# Replacements in a helical minibinder against a FadR family regulator

The starting design was a 71-residue minibinder that laid its first and third helices against a largely nonpolar, helical surface of its target, a FadR family transcriptional regulator from Alphaproteobacteria. All structures and binding effects here were computed rather than measured, and may be mistaken.

Target sequence, possibly a single domain: MQMQQVSFRELWQVATQLELLAIDLLDGQVDAAMIDRLDANLAAMANALDKGESITELDVEFHALLAHATRNRVLAMSREPVSLLFYPSLDRLFVHPRTRDVSPRRLFDAHTAIVEGLRARDMAEARRWMERHMADFRRGYDHAGLDIDGPIGGPPIEA

Starting binder: DKELMKKLAKILKALTKALGFDPDEQEKLDKLFDNFLKNLDDDDDEGAYDALVEYFKAIKKFVKKKLKKSQ

Predicted structure:
Amino acid sequence: MQMQQVSFRELWQVATQLELLAIDLLDGQVDAAMIDRLDANLAAMANALDKGESITELDVEFHALLAHATRNRVLAMSREPVSLLFYPSLDRLFVHPRTRDVSPRRLFDAHTAIVEGLRARDMAEARRWMERHMADFRRGYDHAGLDIDGPIGGPPIEA
Amino acid sequence: DKELMKKLAKILKALTKALGFDPDEQEKLDKLFDNFLKNLDDDDDEGAYDALVEYFKAIKKFVKKKLKKSQ
């Protein structure tokens, strides 16, 4: 029997399902107010990247905005525990010496591509970029030498 | 919307199995999940929705508690 802690791989699989489901539910629900909020998040992320500041909270906000835009309370509530568990893994990737100069920019580029797909009402494109975004995050975690099968709630990563 | 609720419930159930909560916590989660399924089987959509909300609230509460204990 495995440890009673969730691994990155397990959490990543769950998180990916929820994010793709959010995109699927947005079909026909994309409006100007939603796009304005996502654009504001992207602008804040670009500014944080320029200043070398953490984007972890902005990434969490991006995905929360998508979930809320679905107007499905059960989806929004279902992601809350997942988001809480996933936060340390995000932090590790964004501050780790091997990935901190690359992974945040790649994540920003993927978020930008998702928003462009939504703006164009091209749900297939938005979905494809969300899949790529989640896969790239997993690949970055592995590239940083972090144990994909290790516990999500491990020790804090030192800056 | 029944299919969406079932999908979300199953996803979160898989997560709770991986987390391994204390026996009392797991018993509460199992009862809430079973109540959700019972309401679905009875075609009680309002009851199923209410049960699912309580299930997700309990999961969030126990996740927060587990994260505090991992210090």

On binder helix 1, Leu4, Leu8, Ile11, Leu12, Leu15 and Leu19 formed a stripe running from target Leu21 and Leu25 to target Val6 and Leu85. Helix 3 followed the target from Val74 to Leu85, with a salt bridge between binder Lys60 and target Glu80. Each mutant was made from, and compared with, the best design so far, called the template. All replacements were in the binder.

## Tyrosine in place of Leu4

Judged against the template, tyrosine in place of Leu4 conferred diminished predicted binding. Leucine had rested against target Leu21 and Leu25, whereas the mutant could not be placed reliably. A bulky ring with a polar tip may have suited this aliphatic patch poorly.

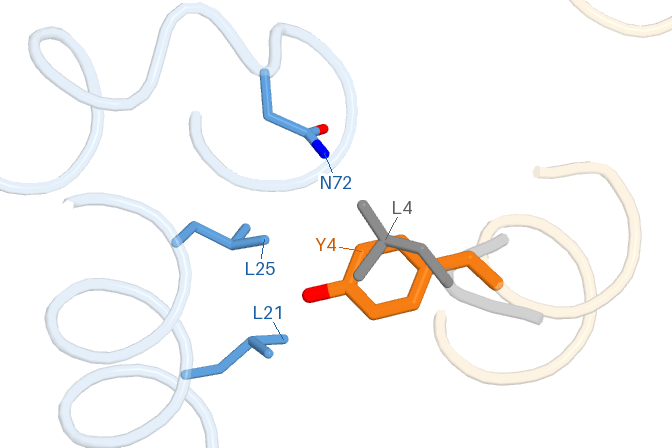
Tyrosine (orange) in place of Leu4 (gray), with target Leu21, Leu25 and Asn72 (blue). The close-ups each come from a single predicted structure, whose polar contacts are dashed; the discussion ignores those that don't recur across predictions.

## Isoleucine in place of Leu19 and glutamine in place of Leu52

The binder received isoleucine in place of Leu19 and glutamine in place of Leu52, and predicted binding was impaired. Leu19 had touched target Val6 and Leu85, and Leu52 target Val74. No dependable arrangement emerged for the mutant. A polar amide beside that target valine was a plausible liability, but the two effects could not be separated.

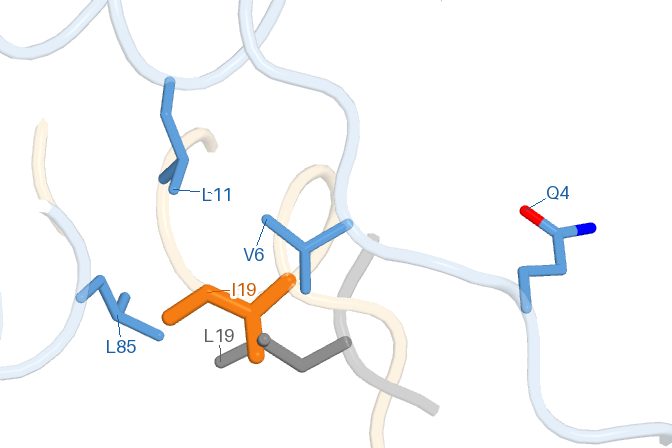
Isoleucine in place of Leu19, with target Gln4, Val6, Leu11 and Leu85.

## Methionine in place of Ile59

The computed verdict on methionine in place of Ile59 was reduced binding. Isoleucine had leaned on target Pro81, and the mutant's position was uncertain. A compact, branched side chain perhaps fitted the proline ring better than a long, flexible one.

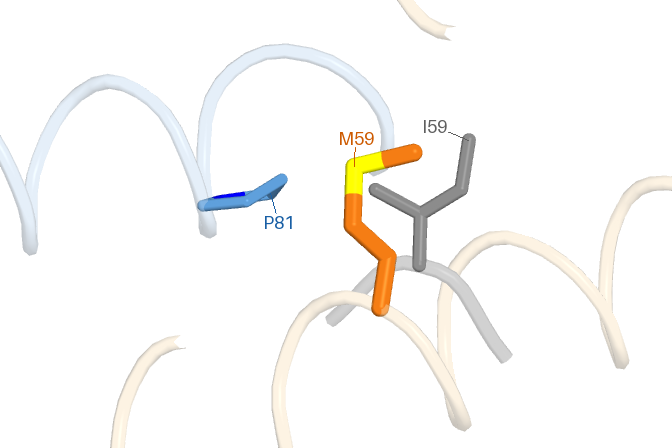
Methionine in place of Ile59, with target Pro81.

## Aspartate in place of Leu19

Where aspartate stood in place of Leu19, predicted affinity fell steeply. Leucine's contacts with target Val6 and Leu85 gave way to a poorly defined complex. The likely cost was stripping water from a carboxylate beside nonpolar groups that could not compensate.

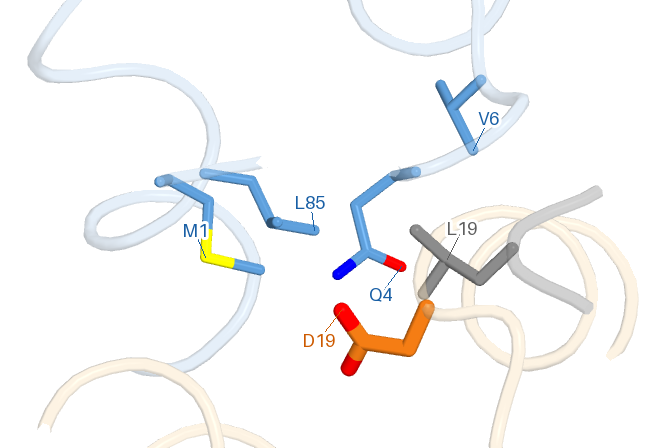
Aspartate in place of Leu19, with target Met1, Gln4, Val6 and Leu85.

## Alanine in place of Val63

With alanine in place of Val63, modelled affinity declined relative to the template. Valine had met target Pro81 and Leu85, and a lone methyl group was probably too short to reach both, although the mutant's structure was too uncertain to confirm this. The starting design remained the template.

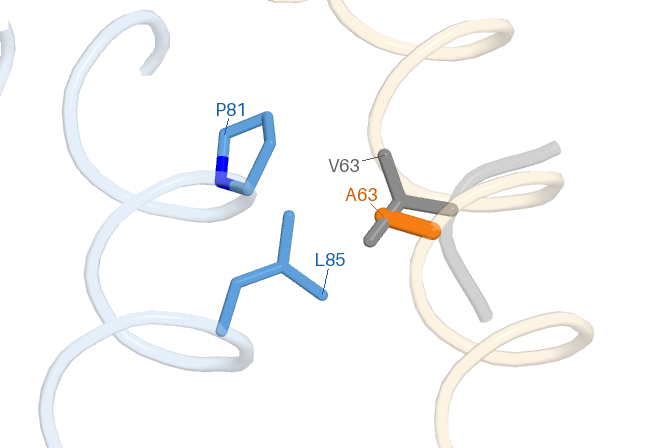
Alanine in place of Val63, with target Pro81 and Leu85.

## Valine in place of Leu19

With valine in place of Leu19, predicted binding went up sharply. Leucine had pressed against target Val6 and Leu85, while valine only grazed these and target Gln4, so added contact did not explain the gain. A smaller side chain that stayed nonpolar may have let the helix settle more comfortably. This mutant became the template.

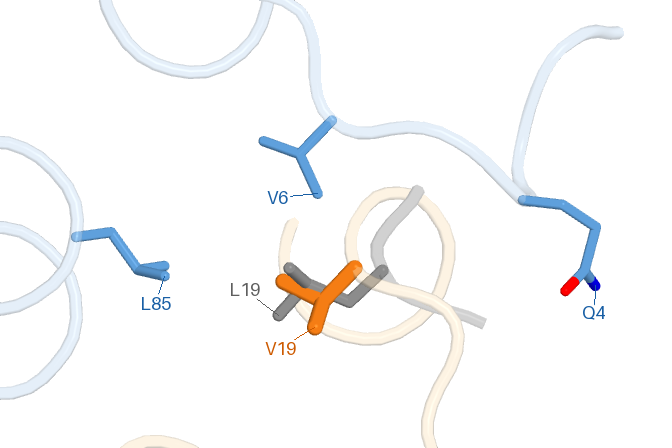
Valine in place of Leu19, with target Gln4, Val6 and Leu85.

## Phenylalanine in place of Leu15

Compared with the template, phenylalanine in place of Leu15 conferred improved predicted binding. Leucine had reached only target Leu85. The ring kept that contact and added target Leu11, Val14, Pro81 and Val82, apparently filling a nonpolar hollow between target helices. Binder Lys60 also gained contact with target Pro81. The replacement was carried forward.

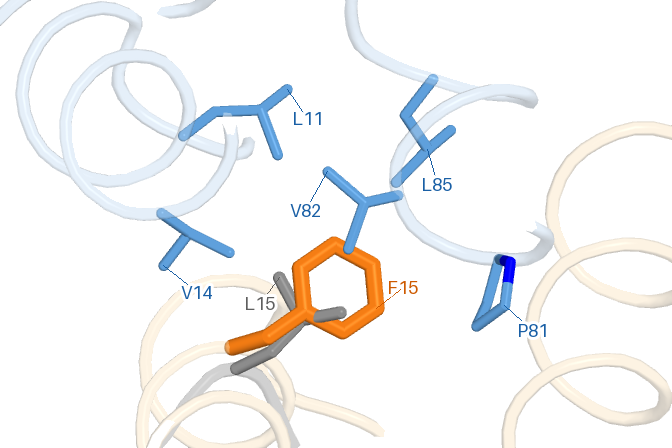
Phenylalanine in place of Leu15, with target Leu11, Val14, Pro81, Val82 and Leu85.

## Isoleucine in place of Leu4

The binder was given isoleucine in place of Leu4, with no net effect on computed binding. Isoleucine retained target Leu25 but lost target Leu21, suggesting some latitude for aliphatic side chains of this size. The template kept Leu4.

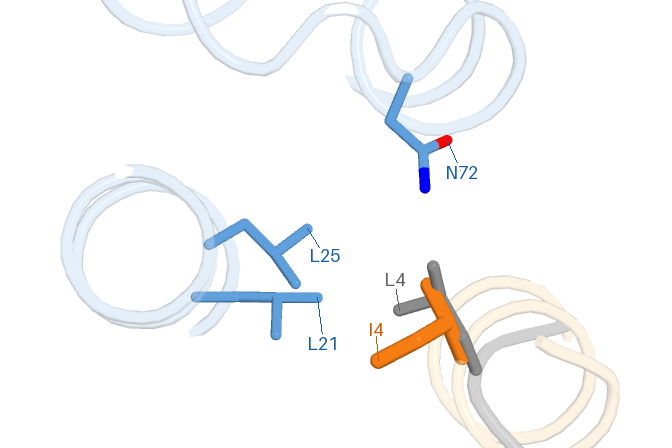
Isoleucine in place of Leu4, with target Leu21, Leu25 and Asn72.

## Leucine in place of Phe56

The prediction for leucine in place of Phe56 was essentially unchanged binding. Leucine still met target Met77 and Ser78, but not target Val74. Binder Lys57 lost target Met77, and binder Lys60 lost target Pro81. Lys57 also ceased to lie near the like charge of target Arg73, a relief that may have offset those losses. Phe56 was retained.

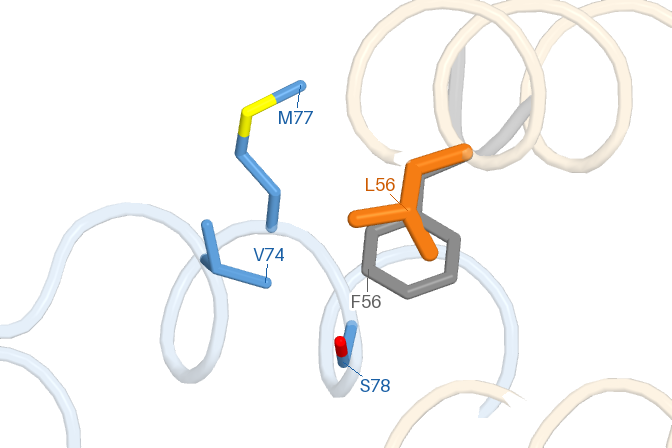
Leucine in place of Phe56, with target Val74, Met77 and Ser78.

## Leucine in place of Lys6

Where leucine was put in place of Lys6, predicted affinity was preserved. Neither side chain engaged the target consistently, so the added nonpolar surface presumably had nothing to bury itself against. The replacement was not kept.

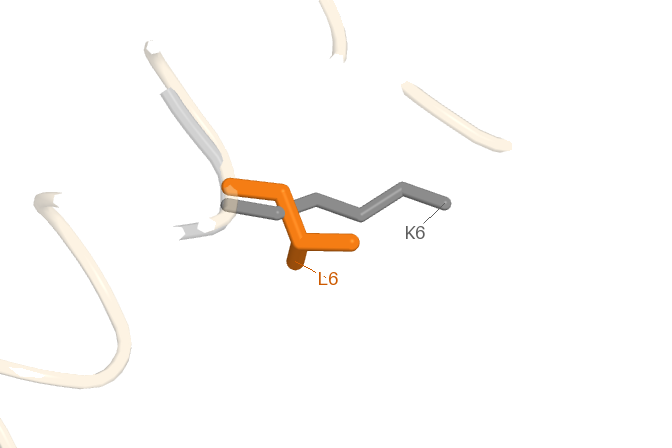
Leucine in place of Lys6, with no target residue near enough to draw.

## Isoleucine in place of Ala18 and threonine in place of Val63

In silico, the mutant with isoleucine in place of Ala18 and threonine in place of Val63 improved in affinity over the template. Both positions kept their partners: target Glu10 for position 18, and target Pro81, Leu84 and Leu85 for position 63. Elsewhere, binder Phe15 lost target Val14, and binder Val19 lost target Val6.

Isoleucine may have covered more of the glutamate's carbon chain, while threonine preserved the branched shape that alanine had lacked at position 63. Neither was tested alone, so neither could be credited. Both entered the template.

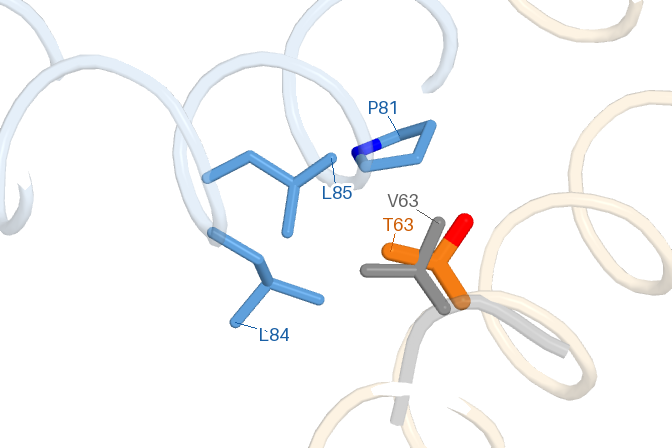
Threonine in place of Val63, with target Pro81, Leu84 and Leu85.

## Isoleucine in place of Leu67

With isoleucine in place of Leu67, expected binding stayed put. Contact with target Leu84 and Leu85 survived, while that with target Met1 disappeared, implying that the tip of the target's terminal loop contributed little. Leu67 stayed in the template.

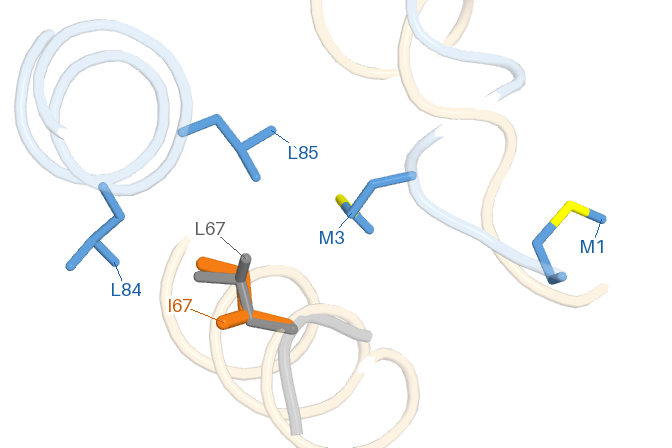
Isoleucine in place of Leu67, with target Met1, Met3, Leu84 and Leu85.

## Tryptophan in place of Tyr49

Judged against the template, tryptophan in place of Tyr49 conferred greatly diminished predicted binding. Tyrosine had touched target Val74, and tryptophan reached target Arg73 as well. Binder Lys57 no longer lay near that arginine, and binder Lys66 lost target Met3. These changes did not readily explain so large a drop, though the bigger ring may have shifted helix 3. Tyr49 was retained.

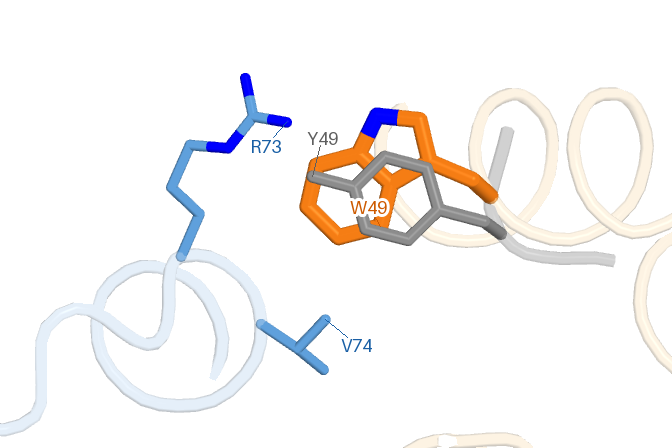
Tryptophan in place of Tyr49, with target Arg73 and Val74.

## Isoleucine in place of Leu4, on the updated template

The binder, now carrying Ile18 and Thr63, again received isoleucine in place of Leu4, and no net effect on binding was predicted. As before, contact with target Leu25 persisted and contact with target Leu21 vanished. The template was unchanged.

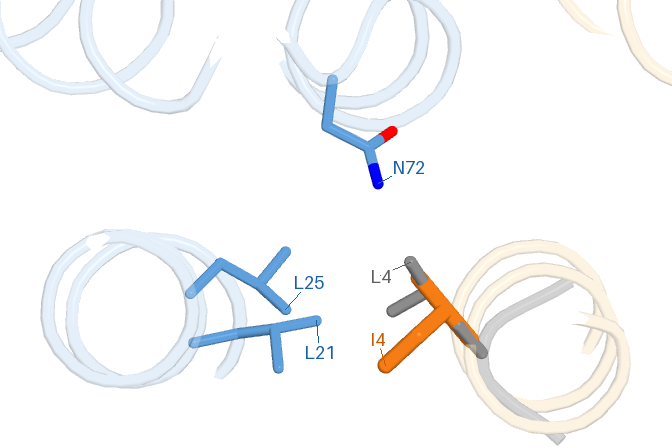
Isoleucine in place of Leu4, with target Leu21, Leu25 and Asn72.

## Alanine in place of Phe15

The modelled verdict on alanine in place of Phe15 was severely reduced binding. The ring had nestled among target Leu11, Pro81, Val82 and Leu85, and without it the binder found no convincing placement. This supported an anchoring role for Phe15, which was kept.

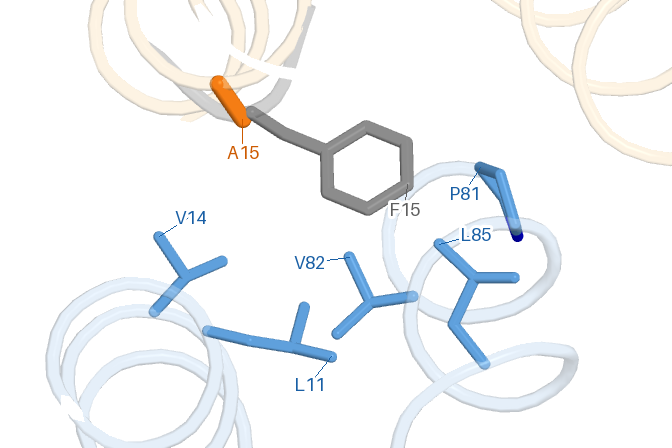
Alanine in place of Phe15, overlaid on the template's pose, with target Leu11, Val14, Pro81, Val82 and Leu85.

## Isoleucine in place of Leu4 and phenylalanine in place of Lys66

Where isoleucine in place of Leu4 was combined with phenylalanine in place of Lys66, computed affinity held about level. Position 4 again kept target Leu25 and lost target Leu21. Lys66 had touched only target Met3, while phenylalanine also reached target Val6 and Leu85, seemingly to little benefit at this edge of the interface. Neither replacement was adopted.

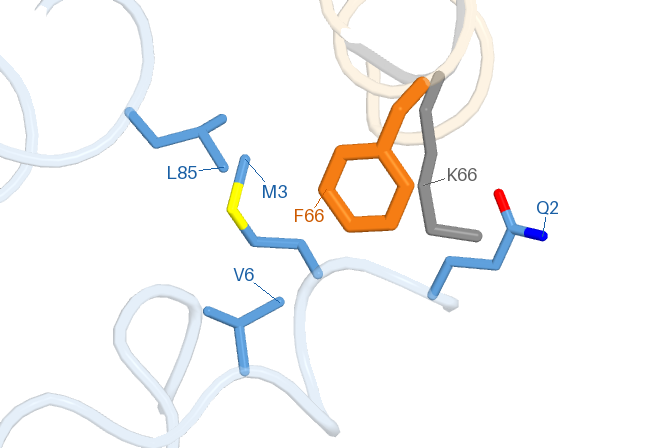
Phenylalanine in place of Lys66, with target Gln2, Met3, Val6 and Leu85.

## Glutamate in place of Lys64

With glutamate in place of Lys64, predicted affinity was on par with the template. Both side chains lay against target Leu84, probably through their methylene groups, which would explain why reversing the charge mattered little. Lys64 was kept.

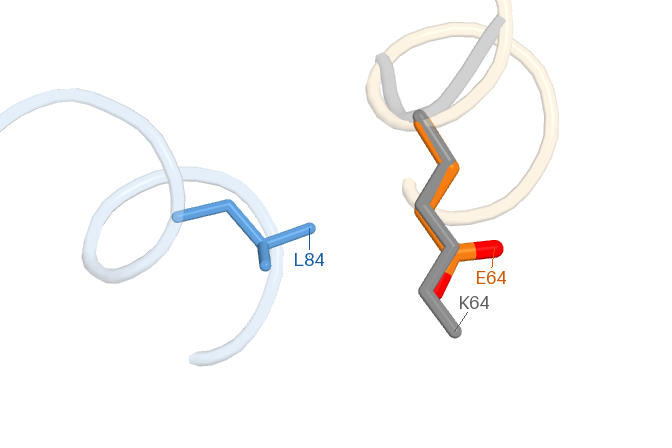
Glutamate in place of Lys64, with target Leu84.

## The resulting design

The best design carried Phe15, Ile18, Val19 and Thr63. It was predicted to bind far better than the starting design, through a confidently modelled interface.

Its sequence: DKELMKKLAKILKAFTKIVGFDPDEQEKLDKLFDNFLKNLDDDDDEGAYDALVEYFKAIKKFTKKKLKKSQ

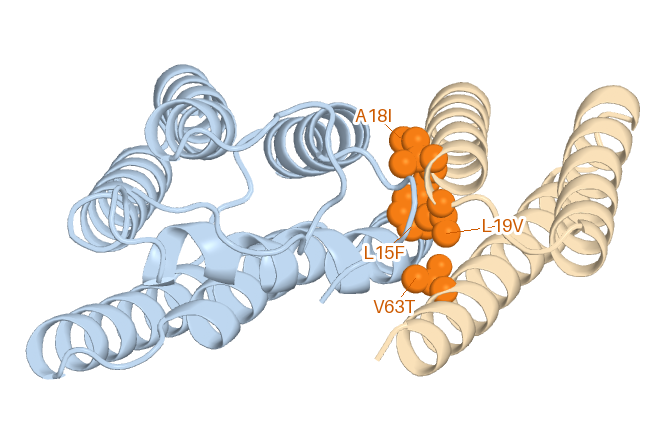
The whole final complex, with the target in pale blue, the binder in pale orange and side chains that differ from the start as orange spheres.

## What the predictions favored

The predictions favored two binder helices presenting a mostly nonpolar face. Helix 1 did best with a large ring at position 15, seated among target Leu11, Pro81, Val82 and Leu85, a small nonpolar valine at 19, and leucine or isoleucine at 4. Helix 3 did best with tyrosine at 49 beside target Val74, and compact branched side chains at 59 and 63 around target Pro81. Binder Ile18 and Thr63 were supported only as a pair. Binder Leu8, Ile11, Leu12 and Val53, and the Lys60 salt bridge to target Glu80, persisted in the interface but were never tested by replacement.

The replacements tried at binder positions 6, 56, 64, 66 and 67 were tolerated without predicted gain. The predictions argued most strongly against alanine at 15, aspartate at 19 and tryptophan at 49. They also disfavored tyrosine at 4, methionine at 59, alanine at 63, and isoleucine at 19 combined with glutamine at 52.